An arginine juts from a helix of the target, within reach of both chains of the starting antibody. Around it lie more arginines, a few acids and a short loop leading into that helix. The target is the HTH rpiR-type domain of the bifunctional protein glk from Burkholderia pseudomallei, and the binder is an antibody Fv.

Target sequence: SAVFERIRQMRDALTPAERRVADLALNHPRSIINDPIVDIARKADVSQPTVIRFCRSLGCQGLSDFKLKLATGLTGT

Starting design: VH: QVQLVQSGAEVKKPGASVKVSCKASGYTFTDYDIHWVRQAPGQGLEWMGYILPKYGDAKYNEKFKGKATMTSDTSASTAYMELSSLRSDDTAVYYCARNEFYQLAMAYWGQGTTVTVSS VL: DIVMTQSPSTLSASVGDRVTITCKASQSIKKWLAWYQQKPGKAPKLLISDASTLQSGVPSRFSGSGSGTEFTLTISSLQPDDFATYFCQQLHDELTTFGQGTKLEIK

A model of the two together, with the target as the first chain:
């Protein structure tokens, strides 16, 4: 879907910490969708600001917007 | 109404330890990282690291590994930073801080704790 | 480490002046820059996030601009309450770093 392809396309331009969030999203998108930011940050081994920065780098308003786009991407729409 | 209230000033001799506390209120303590920042007299700000209170995990600026130990007590909504083997150049004001939701930057700061190390 | 260099180190100005403080990064930090105001004996106060987004409750005479490596904080008409030290902070890396500060003094 569009969101997963966008993540793959930008991955090499991300900082190492942002790439860990990207990889978590690509490999375990349902974990992102269902988890609060504190758990996402822990799983990706990053700070909460890093999770927020990653979402904004994708063009999302923040984590909630990103979760919505991931969920839409999983349904194929 | 987010508040971070820090422990009072400390005067220590070289070689001692000090433990600074940061009591949080007005939000769910386990939902947010707590960052620590120091400011030596007449100097700028230096980021020391953060703790994730839900899990007790801490991540340190490499410069402060071995010097600082960050812990938390979730039942007391309190973060702690212990400085060991104090030296005169550890004299500084130490702040705890937290980001606002959807912001990277530190919107909430404790009032600071002055640690003075002198013989 | 990303080094943040502020200029000038000290700025003398009068009430009503337009002042500009510059922050330069040693590499691109995109828009991930914050500005803080600090008065003696007080904690820093967040003024601007993401280079240009004004924090709630901060007077509109404060503005920020820039991206990449060069950023500015502007005070359009200086007020007595604005005499303080100003710091920039990069939030591009998890190892976040601050500029050395700019002291704004009354002339």
């Amino acid at each position: 879907s569009a969101v997963f392809e966008r993540i793959r396309q930008m991955r090499d331009a991300l900082t190492p910490a942002e790439r860990r969030v990207a990889d978590l999203a690509l490999n375990h998108p349902r974990s992102i969708i269902n988890d609060p930011i504190v758990d996402i940050a822990r799983k990706a081994d990053v700070s909460q600001p890093t999770v927020i920065r990653f979402c904004r780098s994708l063009g999302c308003q923040g984590l909630s917007d990103f979760k919505l786009k991931l969920a839409t991407g999983l349904t194929g729409t | 109404q987010v508040q971070l209230v820090q422990s009072g000033a400390e005067v220590k001799k070289p070689g001692a330890s000090v433990k600074v506390s940061c009591k949080a209120s007005g939000y769910t303590f386990t939902d947010y990282d707590i960052h620590w920042v120091r400011q030596a007299p007449g100097q700028g700000l230096e980021w020391m690291g953060y703790i994730l209170p839900k899990y007790g995990d801490a991540k340190y600026n490499e410069k402060f590994k071995g010097k600082a130990t960050m812990t938390s007590d979730t039942s007391a909504s309190t973060a702690y930073m212990e400085l060991s083997s104090l030296r005169s150049d550890d004299t500084a004001v130490y702040y705890c801080a937290r980001n606002e939701f959807y912001q990277l930057a530190m919107a909430y700061w404790g009032q600071g704790t002055t640690v003075t190390v002198s013989s | 480490d990303i080094v943040m260099t502020q200029s000038p180190s000290t700025l003398s100005a009068s009430v009503g002046d337009r002042v500009t403080i510059t922050c330069k990064a040693s590499q691109s930090i995109k828009k991930w820059l914050a500005w803080y105001q600090q008065k003696p004996g007080k904690a820093p106060k967040l003024l601007i996030s993401d280079a240009s987004t004004l924090q709630s409750g901060v007077p509109s005479r404060f503005s920020g601009s820039g991206s990449g490596t060069e950023f500015t904080l502007t005070i359009s008409s200086l007020q007595p309450d604005d005499f303080a030290t100003y710091f920039c902070q990069q939030l591009h890396d998890e190892l976040t770093t601050f500029g050395q500060g700019t002291k704004l003094e009354i002339k």

All structures and outcomes here are model predictions, and none comes from an experiment. Numbering runs sequentially along each chain rather than following an antibody scheme. Binder residues are marked heavy-chain or light-chain, and unmarked residues, such as that arginine, R53, are the target's. Each variant is made from and compared with the current lead, initially the starting design.

Problem. Heavy-chain Y32 grazes Q48, heavy-chain D33 hydrogen-bonds to the Q48 backbone, and light-chain E94 hydrogen-bonds to S47 and T50. What does heavy-chain Y32S+D33M with light-chain E94D do?

Solution. Predicted affinity probably falls, so the starting design stays. Heavy-chain M33 lies against S47, Q48 and P49 without the hydrogen bond. Light-chain D94 keeps its hydrogen bonds but loses the glutamate's packing, including against A17 and V46. Either loss could matter.

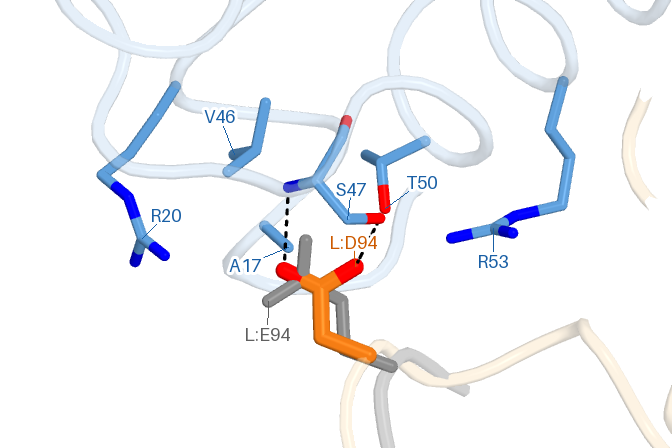
Light-chain E94D near V46, S47 and T50, with the old side chain gray, the new one orange and target residues blue. The close-ups each come from a single predicted structure, whose polar contacts are dashed; some don't hold up in repeat predictions, and the text doesn't count them.

Problem. Light-chain H92 hydrogen-bonds to R53 through its backbone. How does light-chain H92R fare?

Solution. Predicted affinity is about the same, and the substitution is not kept. The arginine retains that bond, adds one to the A13 backbone and forms a salt bridge with E18. Repulsion from nearby R53 may offset these gains.

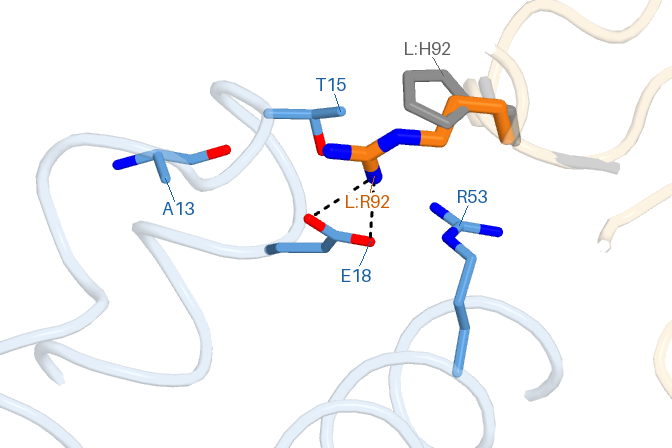
Light-chain H92R near A13, E18 and R53.

Problem. The backbones of heavy-chain Y102 and light-chain L91 hydrogen-bond to R56 and R53 respectively, while light-chain D93 grazes T15 and R53. What follows from heavy-chain Y102E with light-chain L91N+D93E?

Solution. The modelled interaction gets stronger, and this variant becomes the current lead. Both backbone bonds persist, and heavy-chain E102 adds packing against I52 and hydrogen bonds to S64. Those contacts may explain the gain, though no substitution is isolated.

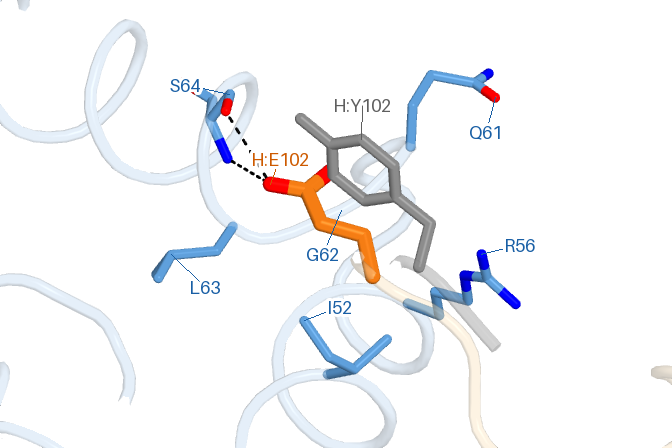
Heavy-chain Y102E near I52, R56 and S64.

Problem. Light-chain E94 rests against A17, V46, S47 and T50, hydrogen-bonding to the last two. What does light-chain E94D do alone?

Solution. Predicted affinity falls, so glutamate stays. Aspartate keeps the hydrogen bonds but packs only against S47, and heavy-chain K59 loses its bond to the D45 backbone. With charge unchanged, the likely cause is reach, since aspartate is one methylene shorter.

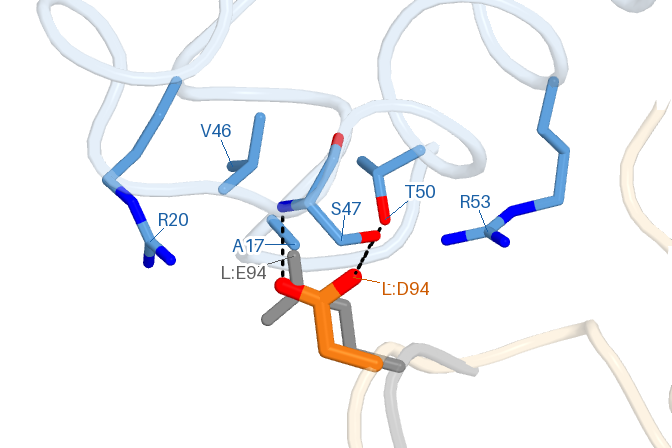
Light-chain E94D near A17, V46, S47 and T50.

Problem. Heavy-chain L52 lies against V38 and R42, and heavy-chain E102 contacts I52, R56 and S64. What happens with heavy-chain L52D+E102T?

Solution. The modelled interaction gets much weaker, and the variant is dropped. The antibody cannot be placed reliably. An acid at a hydrophobic contact is a plausible cause, but the threonine may contribute.

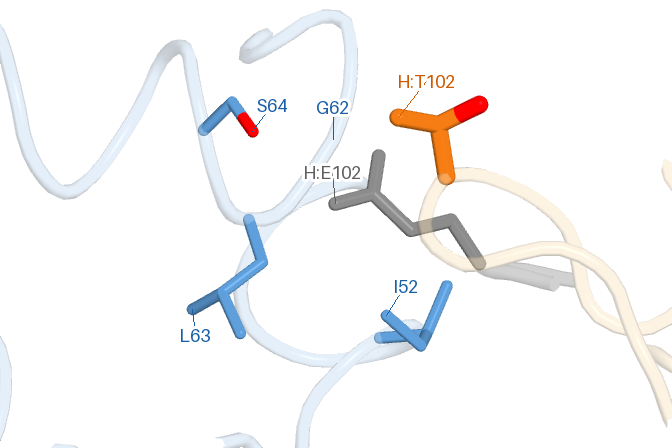
Heavy-chain E102T near I52, G62, L63 and S64.

Problem. Heavy-chain E102 bonds to R56 and S64, heavy-chain Q103 skims P49, I52 and R56, and light-chain E93 grazes R53. How does heavy-chain E102Y+Q103I with light-chain E93D compare?

Solution. Predicted affinity falls, leaving the current lead in place. The tyrosine keeps the R56 bond and meets G62, while the other new residues make only glancing contact. Losing the S64 bonds and I52 packing may be responsible.

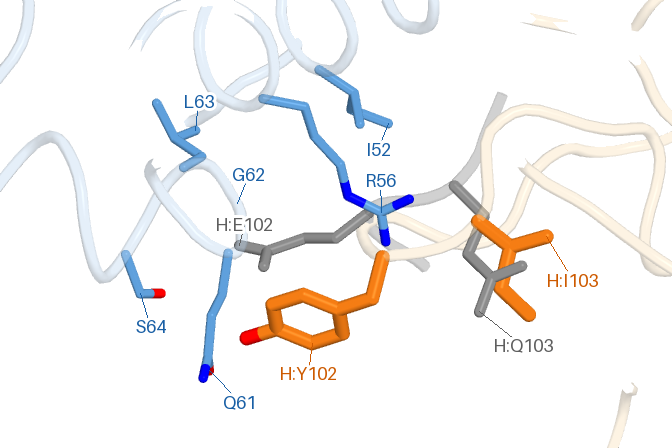
Heavy-chain E102Y+Q103I near I52, R56, G62 and S64.

Problem. Heavy-chain Q103 only brushes P49, I52 and R56. What does heavy-chain Q103I do by itself?

Solution. The modelled interaction is essentially unchanged, and glutamine stays. Isoleucine finds no lasting contact. This suggests that the previous variant's loss owes more to its other two substitutions.

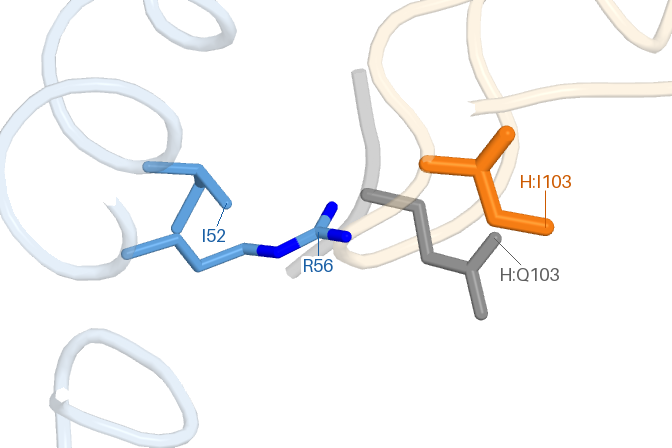
Heavy-chain Q103I near I52 and R56.

Problem. Light-chain E93 hardly reaches R53, while light-chain E94 hydrogen-bonds to S47 and T50. What comes of light-chain E93W+E94F?

Solution. Predicted affinity falls steeply, and neither substitution is kept. No dependable pose emerges. Phenylalanine cannot make the glutamate's side-chain hydrogen bonds, which may be the trouble, although the tryptophan's bulk could add to it.

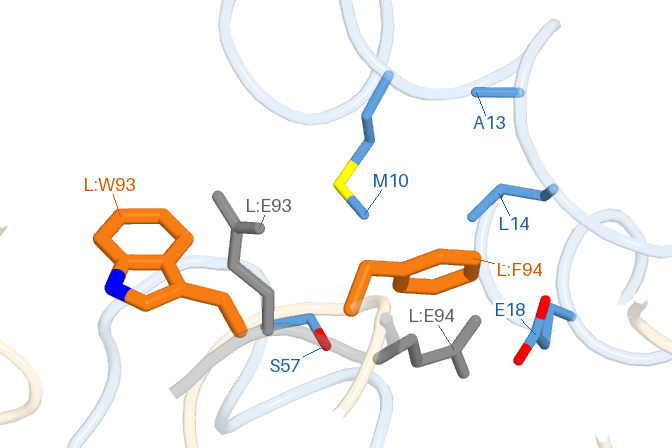
Light-chain E93W+E94F near M10, A13, L14 and E18, with the current lead overlaid on the variant's pose.

Problem. Heavy-chain D57 forms a salt bridge with R42, heavy-chain Q103 grazes R56, and light-chain E94 bonds to S47 and T50. What does heavy-chain D57A+Q103R with light-chain E94D do?

Solution. The modelled interaction gets far weaker, so the current lead stands. The pose is too uncertain to show contacts. Removing the partner of R42 and adding positive charge near R56 may compound the cost of the shorter light-chain acid.

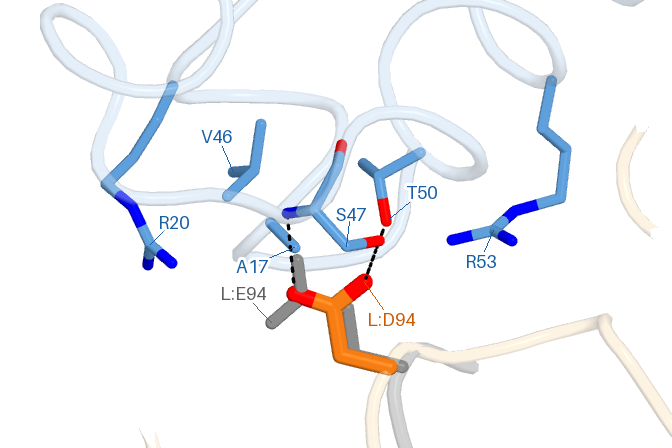
Light-chain E94D near V46, S47 and T50.

Problem. Light-chain E93 skims R53, and light-chain E94 fits against A17, V46, S47 and T50. How does light-chain E93D+E94D fare?

Solution. Predicted affinity falls, and both glutamates stay. Light-chain D94 still bonds to the S47 and T50 side chains but loses its packing and the bond to the S47 backbone, again suggesting too short a reach.

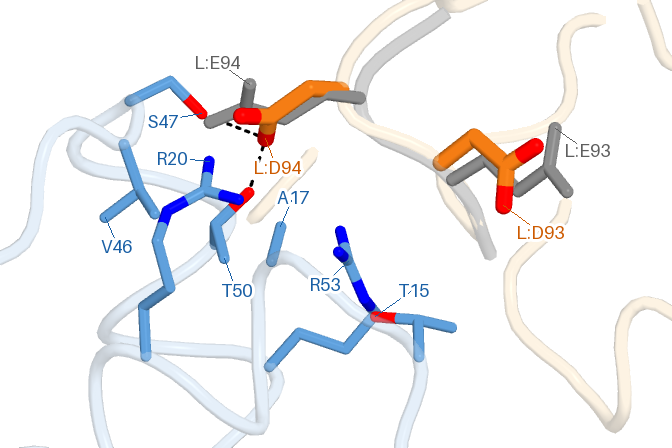
Light-chain E93D+E94D near T15, S47, T50 and R53.

Problem. Light-chain D50 forms a salt bridge with R56, and light-chain E93 grazes R53. What is the effect of light-chain D50Y+E93W?

Solution. The modelled interaction gets weaker, and the variant is set aside. The tyrosine scarcely meets R56, while the tryptophan rests on T15. The lost salt bridge is a likely cause, though it is not tested alone.

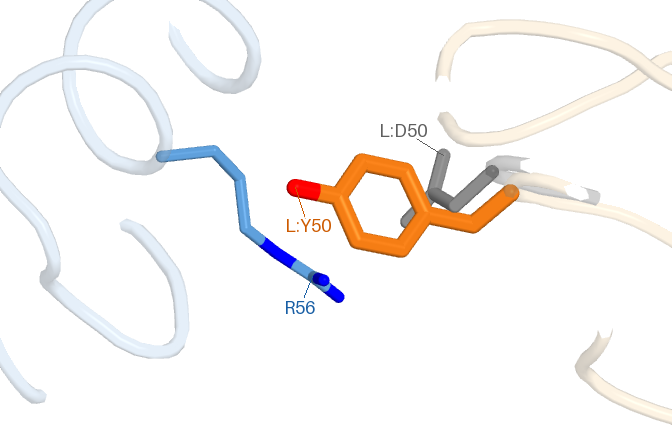
Light-chain D50Y near R56.

Problem. Heavy-chain Q103 brushes P49, I52 and R56, light-chain N91 bonds to R53 through its backbone, and light-chain E93 skims R53. What about heavy-chain Q103S with light-chain N91E+E93S?

Solution. Predicted affinity falls, so nothing is carried forward. All three positions keep much the same contacts. Light-chain W32 loses its packing against R56, but the contacts give no clear explanation.

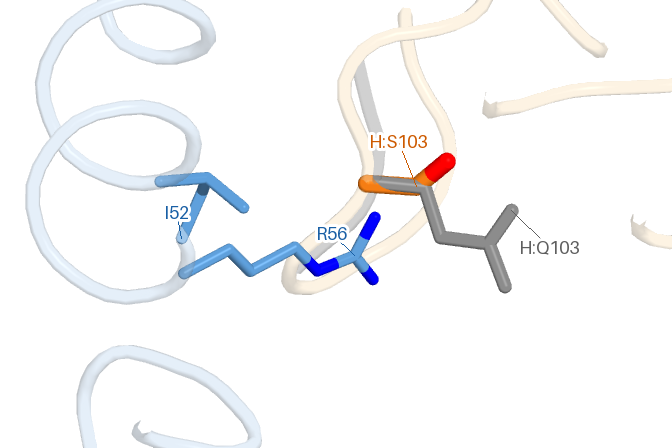
Heavy-chain Q103S near I52 and R56.

Problem. Heavy-chain F101 has no stable target contact, while light-chain H92 touches T15 and bonds to R53 through its backbone. What does heavy-chain F101D with light-chain H92R do?

Solution. Predicted affinity rises, making this the current lead. Light-chain R92 keeps the R53 bond and again reaches E18 and the A13 backbone. Heavy-chain D101 finds no lasting partner. Since the arginine alone is neutral in the starting design, the added acid may help through longer-range attraction to this arginine-rich surface, or the substitutions may work together.

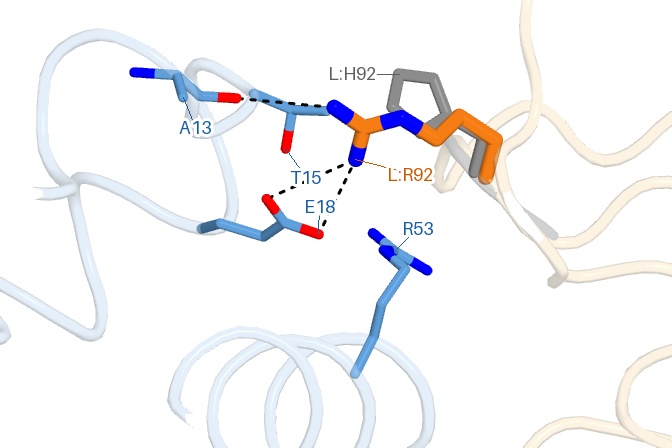
Light-chain H92R near A13, T15, E18 and R53.

Problem. Heavy-chain D57 pairs with R42, heavy-chain E102 bonds to R56, L63 and S64, and light-chain E94 bonds to S47 and T50. How does heavy-chain D57E+E102Y with light-chain E94N compare?

Solution. The modelled interaction gets much weaker, and the variant is discarded. The antibody sits differently, with heavy-chain E57 at A17 and R20, heavy-chain Y102 on I37, and light-chain N94 bonded to E18. Disturbing several anchors at once probably undoes the original pose.

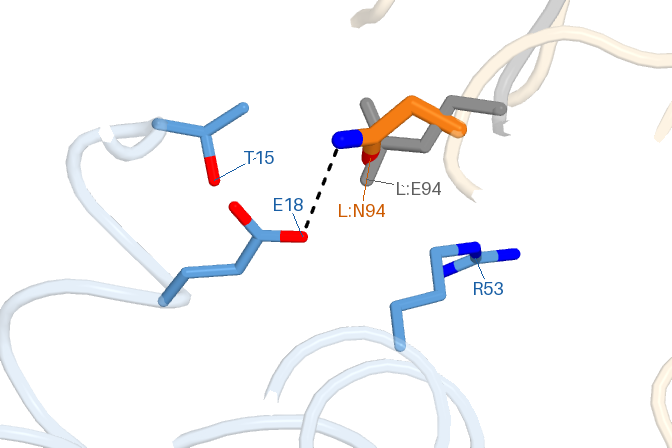
Light-chain E94N near T15, E18 and R53, with the current lead overlaid on the variant's pose.

Problem. Heavy-chain D33 lies against Q48 and bonds to its backbone, while light-chain E94 contacts A17, V46, S47 and T50. What follows from heavy-chain D33A with light-chain E94D?

Solution. Predicted affinity falls, and the current lead remains. The alanine bonds to Q48 only through its own backbone, and light-chain D94 loses A17 and V46. The shorter acid could account for the result, so the alanine's share is unknown.

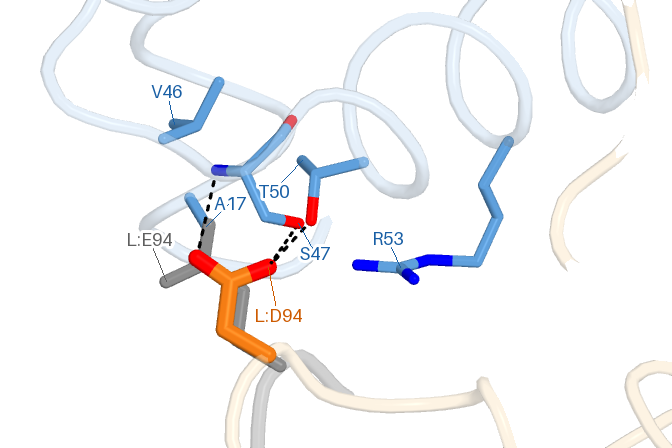
Light-chain E94D near A17, V46, S47 and T50.

Problem. Heavy-chain E102 lies against G62 and L63 and hydrogen-bonds to R56, L63 and S64. What does heavy-chain E102N do?

Solution. The modelled interaction gets stronger, and this variant becomes the current lead. Asparagine trades those contacts for a hydrogen bond to the Q61 backbone, so contacts alone do not explain the gain. Perhaps a neutral amide sheds water more cheaply, or avoids repulsion from neighbouring heavy-chain D101.

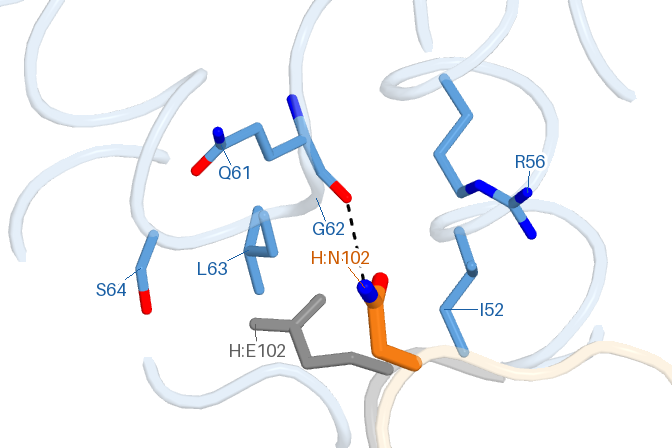
Heavy-chain E102N near R56, Q61, L63 and S64.

Problem. Heavy-chain N102 bonds to Q61, light-chain R92 pairs with E18, and light-chain E94 contacts V46, S47 and T50. What happens with heavy-chain N102E and light-chain R92Y+E94D?

Solution. Predicted affinity falls sharply, and none is kept. Heavy-chain E102 regains its earlier contacts, light-chain Y92 rests on T15 without the E18 salt bridge, and light-chain D94 loses V46. Both acids are disfavoured in single comparisons, and the lost bridge may add to their cost.

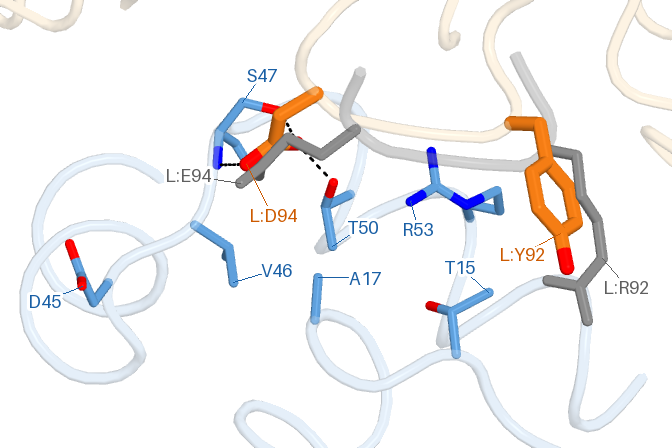
Light-chain R92Y+E94D near T15, V46, S47 and R53.

Problem. Heavy-chain N99 rests on P49, and light-chain E94 bonds to S47 and T50. How does heavy-chain N99W with light-chain E94Y fare?

Solution. The modelled interaction gets weaker, so the current lead holds. The tryptophan covers P49 and I52, but the new tyrosine has no stable contact, and heavy-chain Y50 loses its bonds to the V46 and S47 backbones. The added packing apparently cannot repay these polar losses.

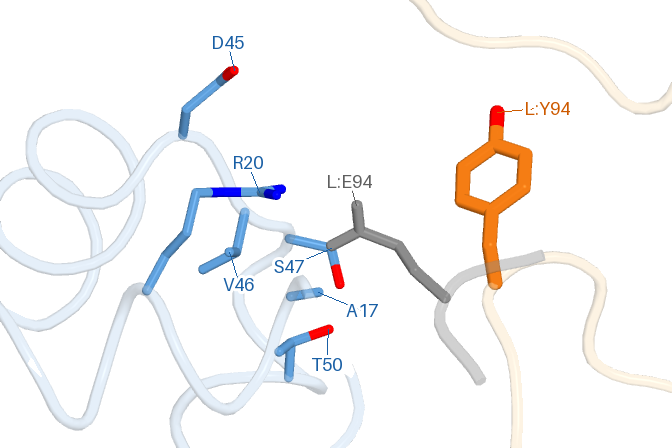
Light-chain E94Y near V46, S47 and T50.

Problem. Heavy-chain N102 bonds to Q61, heavy-chain Q103 grazes I52, and light-chain R92 pairs with E18. What does heavy-chain N102Y+Q103I with light-chain R92H do?

Solution. Predicted affinity falls a long way, and the variant is dropped. The tyrosine and isoleucine only skim the target, and the histidine keeps just the backbone bond to R53. Losing Q61 and E18 together may be the cause, along with heavy-chain Y50 losing its bonds to V46 and S47.

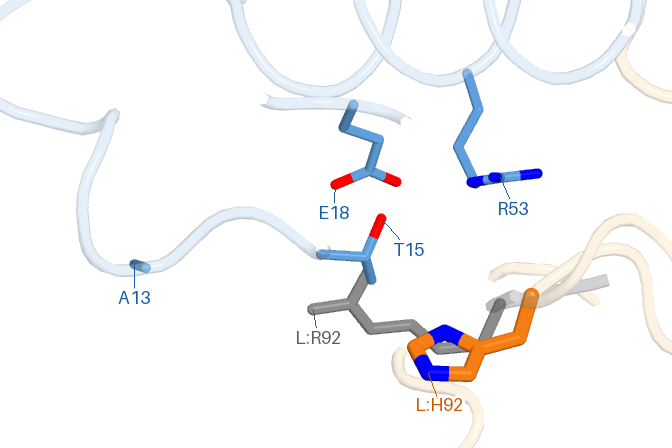
Light-chain R92H near A13, T15, E18 and R53.

The best design overall carries heavy-chain F101D+Y102N and light-chain L91N+H92R+D93E. Its predicted affinity is far above that of the starting design, and its interface is modelled with confidence.

Final design: VH: QVQLVQSGAEVKKPGASVKVSCKASGYTFTDYDIHWVRQAPGQGLEWMGYILPKYGDAKYNEKFKGKATMTSDTSASTAYMELSSLRSDDTAVYYCARNEDNQLAMAYWGQGTTVTVSS VL: DIVMTQSPSTLSASVGDRVTITCKASQSIKKWLAWYQQKPGKAPKLLISDASTLQSGVPSRFSGSGSGTEFTLTISSLQPDDFATYFCQQNREELTTFGQGTKLEIK

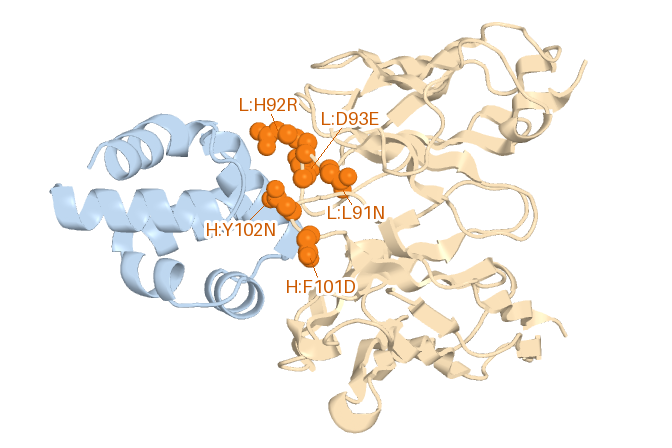
The whole final complex, with the target pale blue, the binder pale orange and side chains that differ from the start as orange spheres.

The predictions favor a binder that grips the target from V46 to T50 with well-placed polar groups. The clearest preference is for glutamate at light-chain position 94, long enough to bond to S47 and T50 while lying against V46. Heavy-chain Y50 and heavy-chain D33 bond to the neighbouring target backbone.

Around this centre, the favored design pairs opposite charges: heavy-chain D57 with R42, light-chain D50 with R56, light-chain R92 with E18, heavy-chain K54 with D39 and heavy-chain K59 with D45. Hydrophobic packing comes from heavy-chain L52 at V38 and R42, heavy-chain L104 at P49, I52 and R53, and light-chain W32 at R53 and R56. Most of these roles are inferred from the structure or from combined substitutions. At heavy-chain position 102, the predictions prefer neutral asparagine to glutamate, at least beside heavy-chain D101, an acid that may itself help without a direct contact.

The predictions disfavor shortening light-chain E94, and every variant that gives it an amide or an aromatic ring also loses ground. So do the combinations that remove the acids facing R42 or R56, put a charge in place of heavy-chain L52, or return tyrosine to heavy-chain position 102.